# Nanobody variants against a Psychrobacter Hpt domain-containing protein

The target is an Hpt domain-containing protein from Psychrobacter.

Target sequence: MSQTHDQTLTDIVIDYEQFDEMRDLLEDDFQELVSTYIIDSRHRIGLLATAVTENDNVNGFEIAHAIKGASANLGAVQMLELSSKLQEASRANTINQYESTVKQMMAAMDTLEADIQKYLGLS

Starting nanobody, numbered sequentially along the chain: QVKLQESGGGLVQPGESLTLSCAVSVRLRLLQVLGWYRQAPGKQREMVASIEEDGSKNYLDSVKGRFTVSRDNTKNTVKLQMNSLKPEDTAIYYCNAAINNALFERDYWGQGTQVTVSS

Predicted complex (target, then binder):
């Protein structure tokens, strides 16, 4: 199903309860986790764009799965929702119908990075 | 920091049972693997039982059928039910928890609790 106008992306960018628990758990290592997540997720979104163009559902599934797991761990809710959608599209061998979802992921990453920076007081 | 505190160790006779408990200072949903290791005198530490986020369990062959690992996400505890204990099970038992995703790995360890099975 490639219909996108019935889908509403959650307004929640960050689950702050989850995010703060990871911050408390990792203490000094938390900034490294956040930085790695942002850099790696942007790279993986680029790989997803290629998988969509090539209808490469095998790689699309693996890439979406990695983003989904890391997003759930950090509390990145929009990223979790979008990566879950791409994982299911890959399972259905229809990833080539989801170019708009990859574009939504790019925008969601920009929003997430800005919200993290504001919340942590980074400039 | 994740803090792990074991309890429930002690001295028992062969054939008896013990339940080890591990209190975890963070919600268990933040952790991908939880488990128990043991170290007997003069031996290397070995994995005894583990439980993953999806409920999958793994056991050391010599304890299979006698030990059961479980977790309680509400109480933030991990338990090891040890039945039919043998002198060979004598060891310090350590609780272990891990963050393990594609981007980050970190292990946490308790201080250990002594289990002694007399003959």
């Amino acid at each position: 199903m490639s219909q996108t106008h019935d889908q509403t992306l959650t307004d929640i960018v960050i689950d702050y309860e989850q995010f703060d628990e990871m911050r408390d758990l990792l203490e000094d290592d938390f900034q490294e986790l956040v930085s790695t997540y942002i850099i790696d997720s942007r790279h993986r979104i680029g790989l997803l764009a290629t998988a969509v163009t090539e209808n490469d559902n095998v790689n699309g599934f693996e890439i979406a799965h990695a983003i989904k797991g890391a997003s759930a761990n950090l509390g990145a809710v929009q990223m979790l929702e979008l990566s879950s959608k791409l994982q299911e599209a890959s399972r259905a061998n229809t990833i080539n119908q989801y170019e708009s979802t990859v574009k939504q992921m790019m925008a969601a990453m920009d929003t997430l990075e800005a919200d993290i920076q504001k919340y942590l007081g980074l400039s | 920091q994740v803090k792990l505190q074991e309890s429930g160790g002690g001295l028992v006779q062969p054939g008896e049972s013990l339940t080890l408990s591990c209190a975890v200072s963070v919600r268990l949903r933040l952790l991908q693997v939880l488990g128990w290791y043991r170290q007997a005198p003069g031996k290397q530490r070995e994995m005894v039982a583990s439980i993953e986020e999806d409920g999958s369990k793994n056991y050391l062959d010599s304890v299979k059928g006698r030990f059961t690992v479980s977790r309680d996400n509400t109480k933030n505890t991990v338990k090891l039910q040890m039945n039919s204990l043998k002198p060979e099970d004598t060891a310090i038992y350590y609780c272990n928890a891990a963050i393990n995703n594609a981007l980050f790995e970190r292990d946490y360890w308790g201080q250990g609790t002594q289990v002694t099975v007399s003959s």

All structures and binding outcomes here are computed predictions, not measurements.

## 1. Ile99Tyr

The swap Ile99Tyr, in the binder's CDR3, leaves predicted affinity about the same. The starting design cannot be placed reliably on the target, and neither can this variant, so there are no dependable contacts to compare. The starting design remains the incumbent.

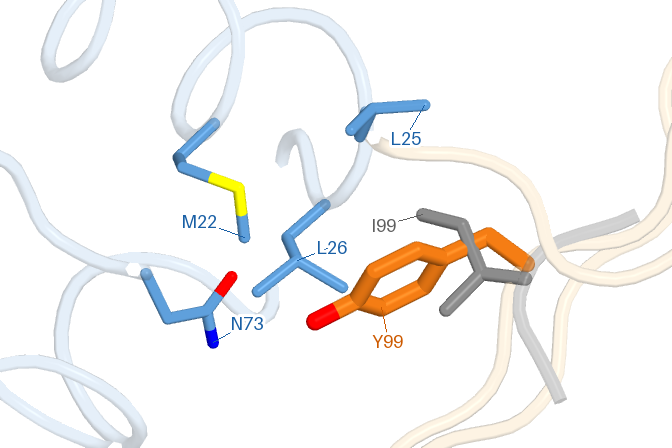
Ile99Tyr near target Met22, Leu25, Leu26 and Asn73, with the old binder laid onto the new pose, the old side chain gray, the new one orange and target residues blue. In every panel, a dashed line is a polar contact in that particular model; only those that persist from model to model count as bonds in the text.

## 2. Leu103Ser

With Leu103Ser, also in CDR3, predicted affinity increases greatly. The binder had no well-defined position with leucine here. It now settles against the target, and Ser103 hydrogen-bonds to target Asp40 through both its backbone and its side chain.

A small hydroxyl-bearing residue is a natural partner for a carboxylate, whereas leucine offers only hydrophobic bulk. This pairing probably helps anchor the loop. The variant becomes the incumbent.

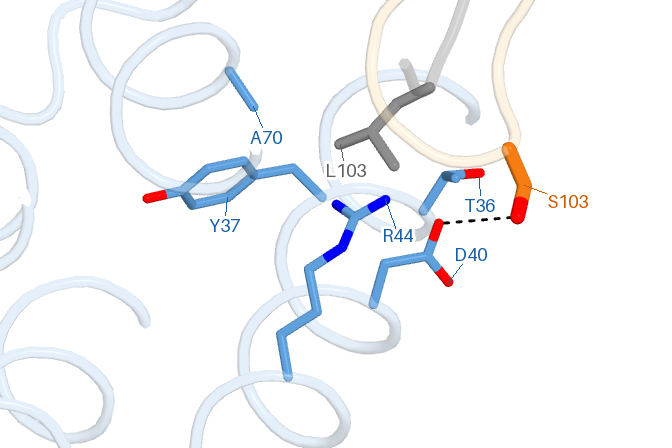
Leu103Ser with target Thr36, Tyr37, Asp40, Arg44 and Ala70.

## 3. Ile99Val and Asn100Val

Together, the CDR3 swaps Ile99Val and Asn100Val are expected to enhance affinity. Val99 rests against the same hydrophobic target residues as isoleucine did: Met22, Leu25 and Leu26. Position 100 has no persistent contact as either asparagine or valine. Elsewhere in the binder, Tyr108 comes to lie against target Leu25, and Phe104 loses its contact with target Asp29.

The shorter side chain at 99 may let the loop sit more comfortably, or Val100 may influence the loop's shape. This variant cannot separate the two, and both swaps are carried forward.

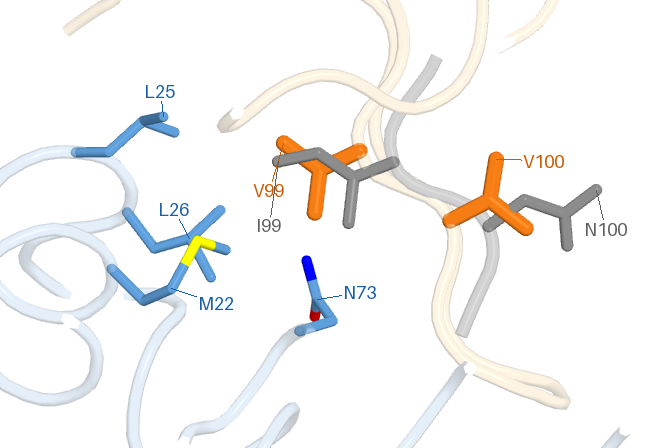
Ile99Val and Asn100Val with target Met22, Leu25, Leu26 and Asn73.

## 4. Arg29Ser, Leu31Phe, Ala102Gly and Arg106Lys

This variant combines Arg29Ser and Leu31Phe in CDR1 with Ala102Gly and Arg106Lys in CDR3, and it is superior by the score.

In CDR1, Arg29 had a hydrogen bond to target Gln18 and a salt bridge with target Glu21. Ser29 keeps neither, but the binder's Arg27 picks up a hydrogen bond to Gln18 and lies against Glu21. Phe31 presses its ring against target Leu25, which Leu31 only grazed. Binder Tyr108 gains a hydrogen bond to the backbone of Leu25, while Val99 loses touch with that residue.

In CDR3, Ala102 sat against target Asp40, whereas Gly102 only brushes Asp40 and Arg44. Arg106 formed salt bridges with target Asp29 and Glu32. Lys106 keeps the bridge to Asp29 and adds contact with target Leu26.

Better coverage of the exposed target leucines is a plausible source of the gain, though no single swap can be credited from this comparison. All four enter the incumbent.

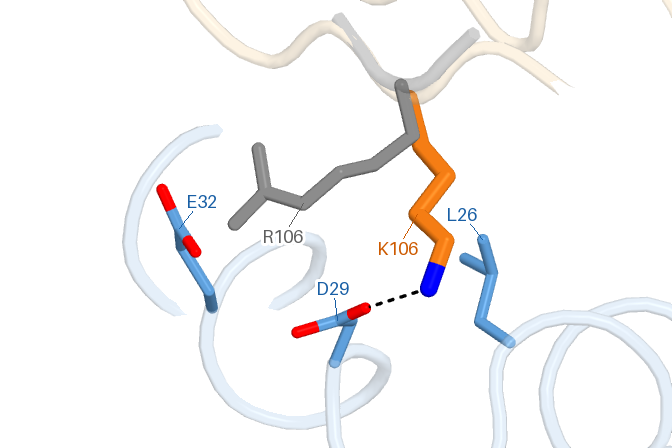
Arg106Lys with target Leu26, Asp29 and Glu32.

## 5. Gln32Thr, Val99Tyr, Asn101Ile and Lys106His

Predicted affinity decreases sharply when Gln32Thr in CDR1 is combined with Val99Tyr, Asn101Ile and Lys106His in CDR3. Position 32 only skims target Asn73 in either form. Tyr99 keeps contact with target Met22 but trades Leu26 for Leu33 and Asn73.

Asn101 had lain against target Leu33 and Ala70, hydrogen-bonding to the Ala70 backbone and to Asn73. Isoleucine has no polar side-chain atoms and retains only the contact with Ala70. His106 still meets target Leu26 and Asp29, but a hydrogen bond replaces the salt bridge, as suits a mostly uncharged side chain. Binder Ser103 also loses its side-chain bond to Asp40, and Arg27 fits less closely against Glu21.

The combined loss of polar anchors probably matters, although the blame cannot be divided among the swaps. None is kept.

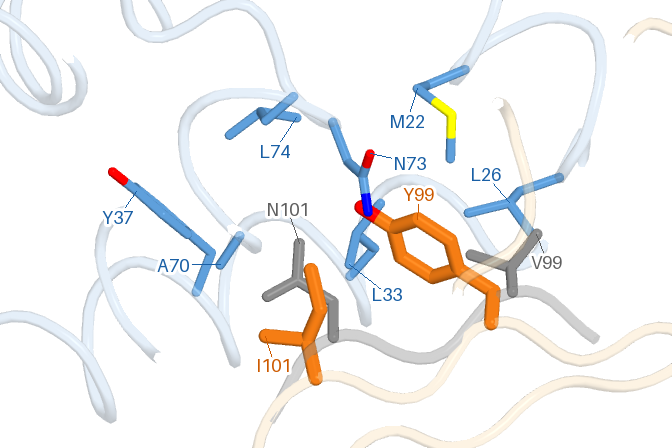
Asn101Ile and Val99Tyr with target Met22, Leu26, Leu33, Tyr37, Ala70, Asn73 and Leu74.

## 6. Glu52Asp and Lys57Leu

The CDR2 pair Glu52Asp and Lys57Leu is predicted to be harmless, with no real gain. Neither position engages the target before or after, so shortening an acid and removing a positive charge seem to matter little here. The incumbent stays.

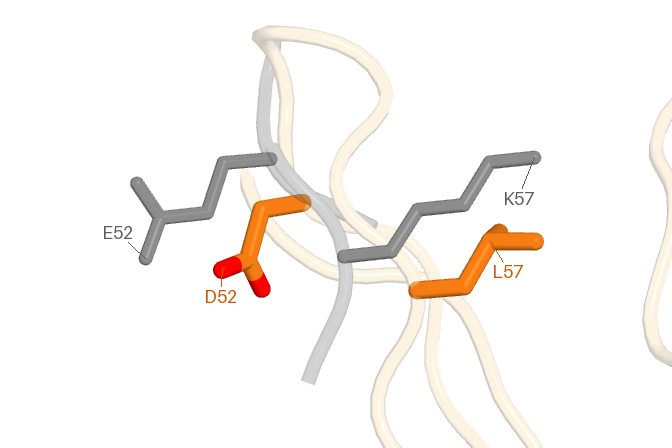
Glu52Asp and Lys57Leu, with no target residue near enough to be drawn.

## 7. Glu53Ser and Lys57Leu

Pairing Glu53Ser with Lys57Leu leaves predicted affinity essentially unchanged. These CDR2 positions have no lasting contact with the target, whether charged or neutral, which probably explains the indifference. The swaps are not adopted.

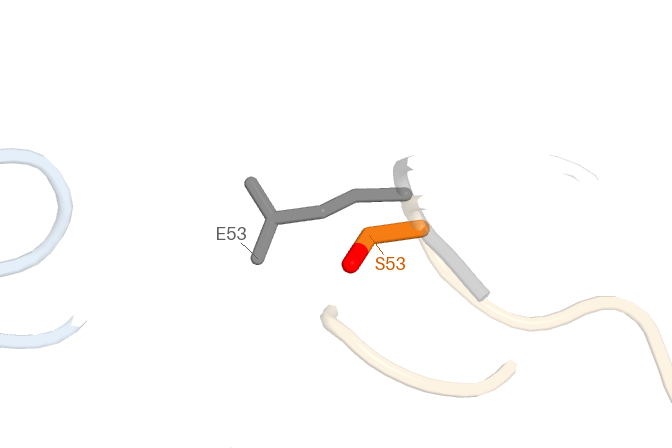
Glu53Ser, with no target residue within drawing range.

## 8. Ser56Asn

Ser56Asn, again in CDR2, is level with the incumbent by the score. Neither the serine hydroxyl nor the longer asparagine amide finds a regular partner on the target. CDR2 appears to lie outside the interface, and Ser56 is retained.

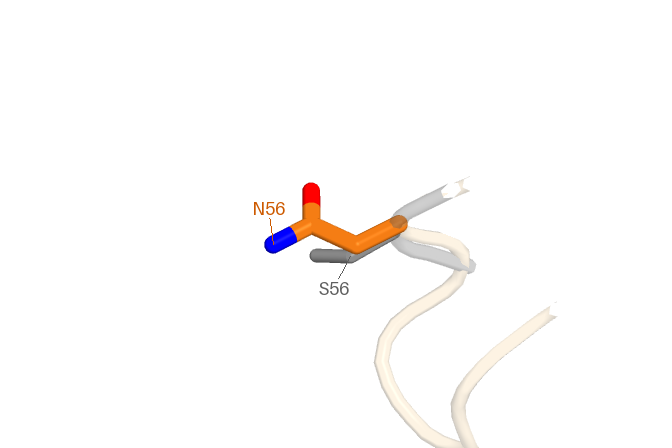
Ser56Asn, with no target residue close by to show.

## 9. Lys106Arg

Restoring arginine in CDR3 with Lys106Arg is expected to reduce affinity. Like lysine, Arg106 lies against target Leu26 and Asp29 and forms a salt bridge with Asp29. It also adds a bridge to target Glu32, so the contacts do not explain the decline.

An exposed salt bridge competes with water and can be worth little, and the broad guanidinium group may fit this spot less well. Because this swap stands alone, it suggests that Arg106Lys contributed to the gain in variant 4. Lys106 stays.

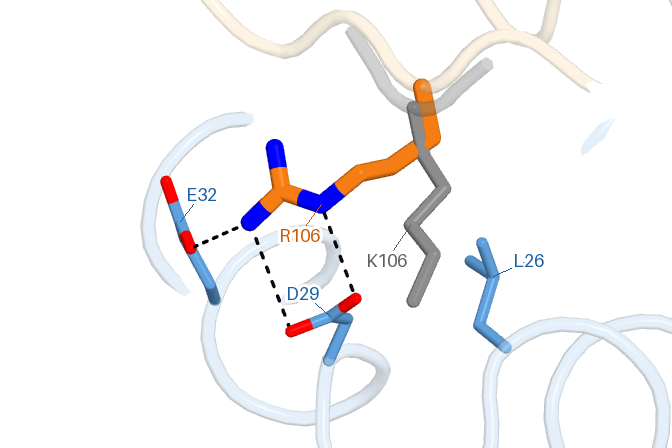
Lys106Arg with target Leu26, Asp29 and Glu32.

## 10. Val99Ile

The CDR3 reversal Val99Ile is predicted to be harmful. Valine contacts target Met22 and Leu26, and isoleucine keeps both while also reaching Leu25. Once more, an added contact does not translate into a better prediction.

Binder Leu30, Phe31 and Tyr108 already surround Leu25, so the extra carbon may crowd a filled space. The result is consistent with valine having helped in variant 3, and the incumbent keeps it.

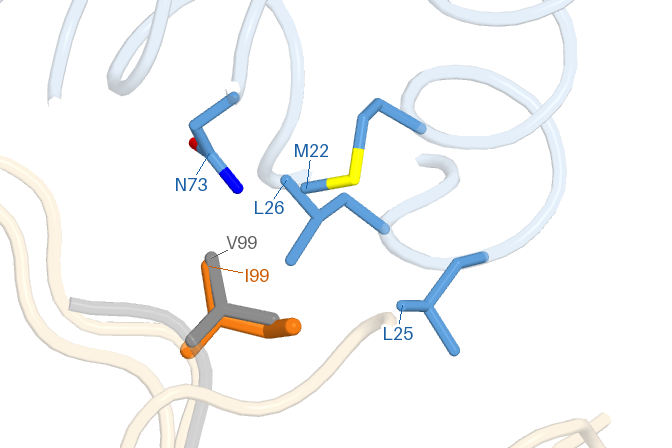
Val99Ile with target Met22, Leu25, Leu26 and Asn73.

## 11. Leu30Phe, Asn101Asp, Gly102Thr and Ser103Ile

Leu30Phe in CDR1, together with Asn101Asp, Gly102Thr and Ser103Ile in CDR3, is far inferior by the score. The binder no longer has a reliable placement, so only the former contacts can be described.

Leu30 had covered target Glu21, Met22 and Leu25. Asn101 had bonded to target Ala70 and Asn73, Gly102 had sat lightly beside Asp40 and Arg44, and Ser103 had bonded to Asp40. Aspartate at 101 cannot donate a side-chain hydrogen bond and brings negative charge to an acidic surface. Isoleucine at 103 removes the hydroxyl, recalling the leucine of the unplaced starting design. Either could be damaging, as could the added bulk at 30 and 102. The variant is set aside.

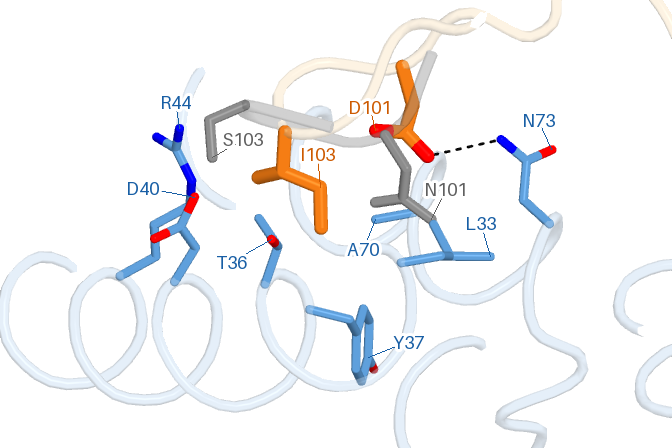
Asn101Asp and Ser103Ile with target Leu33, Thr36, Tyr37, Asp40, Arg44, Ala70 and Asn73.

## 12. Leu30Lys and Phe104Trp

With Leu30Lys in CDR1 and Phe104Trp in CDR3, predicted affinity decreases. Lys30 forms a salt bridge with target Glu21 and still touches Leu25, but gives up leucine's contact with Met22. Nearby, binder Arg27 loses its hydrogen bond to target Gln18 and its close fit against Glu21, and binder Phe31 comes away from Leu25.

Trp104 keeps phenylalanine's contacts with target Leu26, Glu32, Leu33 and Thr36 and extends to Asp29. The visible losses cluster around CDR1, which hints that lysine disturbs that loop, but the larger ring could also contribute. Neither swap is carried forward.

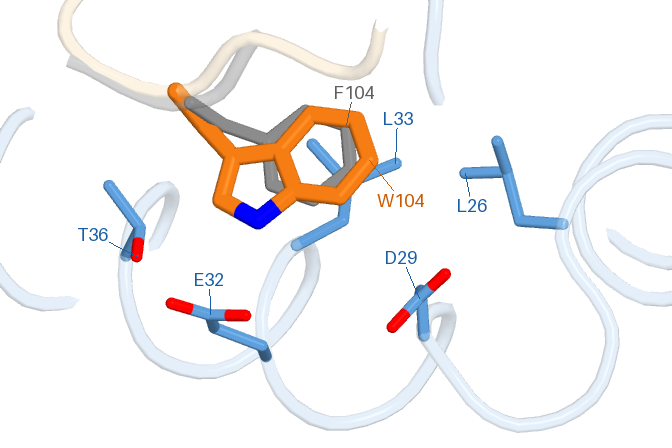
Phe104Trp with target Leu26, Asp29, Glu32, Leu33 and Thr36.

## 13. Phe104Met

On its own, the CDR3 swap Phe104Met is expected to reduce affinity severely. Methionine reaches the same target residues, Leu26, Glu32, Leu33 and Thr36, so the identity of the neighbours does not account for the drop. A flat, rigid ring probably fills this site more fully than a thin, flexible chain. Phe104 remains.

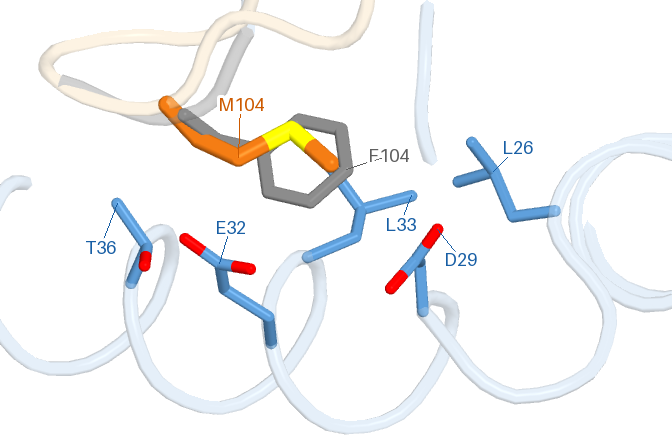
Phe104Met with target Leu26, Asp29, Glu32, Leu33 and Thr36.

## 14. Phe104Ile

Phe104Ile is predicted to be very harmful. The short, branched side chain loses target Leu26, Leu33 and Thr36 and rests only against the acidic Asp29 and Glu32.

The rest of the interface shifts too. Binder Val99 leaves target Met22, and Asn101 loses both its packing and its hydrogen bond with target Ala70. New polar links join binder Arg27 to target Glu17, Ser29 to Gln18 and Ser103 to Glu32, but evidently do not compensate. Together with the methionine result, this suggests that hydrophobicity alone is insufficient at 104 and that ring shape matters. The incumbent stands.

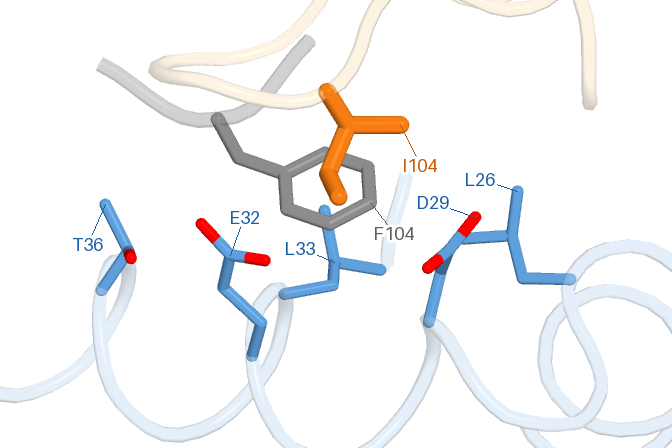
Phe104Ile with target Leu26, Asp29, Glu32, Leu33 and Thr36.

## 15. Arg27Tyr, Leu30Pro, Phe31Val and Tyr108Phe

Combining Arg27Tyr, Leu30Pro and Phe31Val in CDR1 with Tyr108Phe in CDR3 brings a large decrease in predicted affinity. Tyr27 only grazes target Glu21, losing arginine's salt bridge there and its hydrogen bond to Gln18. Pro30 keeps target Glu21 and Leu25 but not Met22. Val31 falls short of Leu25, which phenylalanine covered. Phe108 lacks the hydroxyl available to tyrosine, and it loses the bond to the Leu25 backbone along with most of the packing.

Every swap removes something, so the drop may reflect a general loosening around this target helix. All four are discarded.

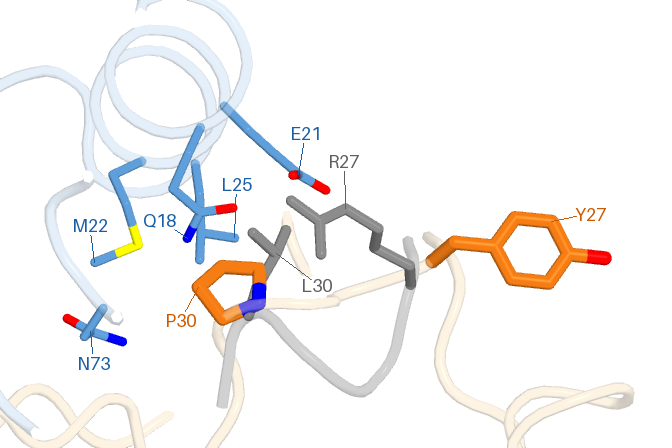
Leu30Pro and Arg27Tyr with target Gln18, Glu21, Met22, Leu25 and Asn73.

## The best design

The best design is variant 4, which carries Arg29Ser, Leu31Phe, Ile99Val, Asn100Val, Ala102Gly, Leu103Ser and Arg106Lys. Its predicted affinity is far above that of the start, and its interface is modelled with confidence.

Final sequence: QVKLQESGGGLVQPGESLTLSCAVSVRLSLFQVLGWYRQAPGKQREMVASIEEDGSKNYLDSVKGRFTVSRDNTKNTVKLQMNSLKPEDTAIYYCNAAVVNGSFEKDYWGQGTQVTVSS

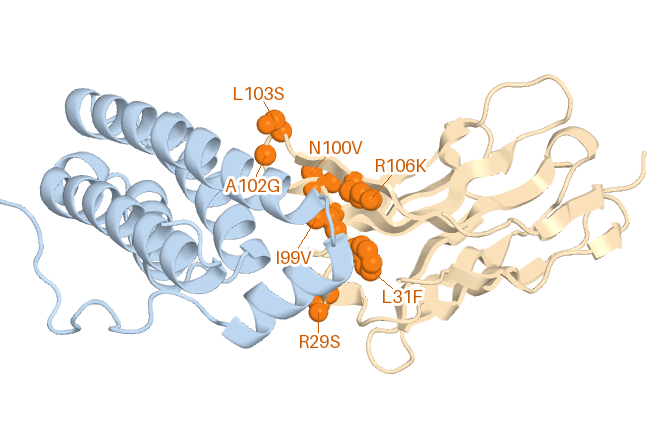
The whole final complex, with the target pale blue, the binder pale orange and the side chains that differ from the start as orange spheres.

## What this target wants from a binder

The predictions favor a binder that covers the target's helical hydrophobic patch of Met22, Leu25, Leu26 and Leu33 and pairs with the polar residues around it.

CDR3 carries most of the interface, and single swaps support four preferences there. Position 103 favors a small hydrogen-bonding serine facing target Asp40. Position 104 favors a phenylalanine ring against Leu26, Glu32, Leu33 and Thr36. Compact valine is preferred to isoleucine at 99, beside Met22 and Leu26, and lysine to arginine at 106, beside Asp29.

Other preferences rest on contacts and grouped swaps, so they are less certain. They include an asparagine at 101 to bond with target Ala70 and Asn73, and an arginine at 27 for Gln18 and Glu21. Binder Leu30, Phe31 and Tyr108, joined by framework Val2, enclose target Leu25, with Tyr108 also bonding to its backbone.

The predictions argue against aliphatic residues at 103, non-aromatic replacements at 104, and stripping away the polar anchors or the cover over Leu25. The CDR2 changes tried make no appreciable difference, and a longer side chain that gains a contact can still lower predicted affinity.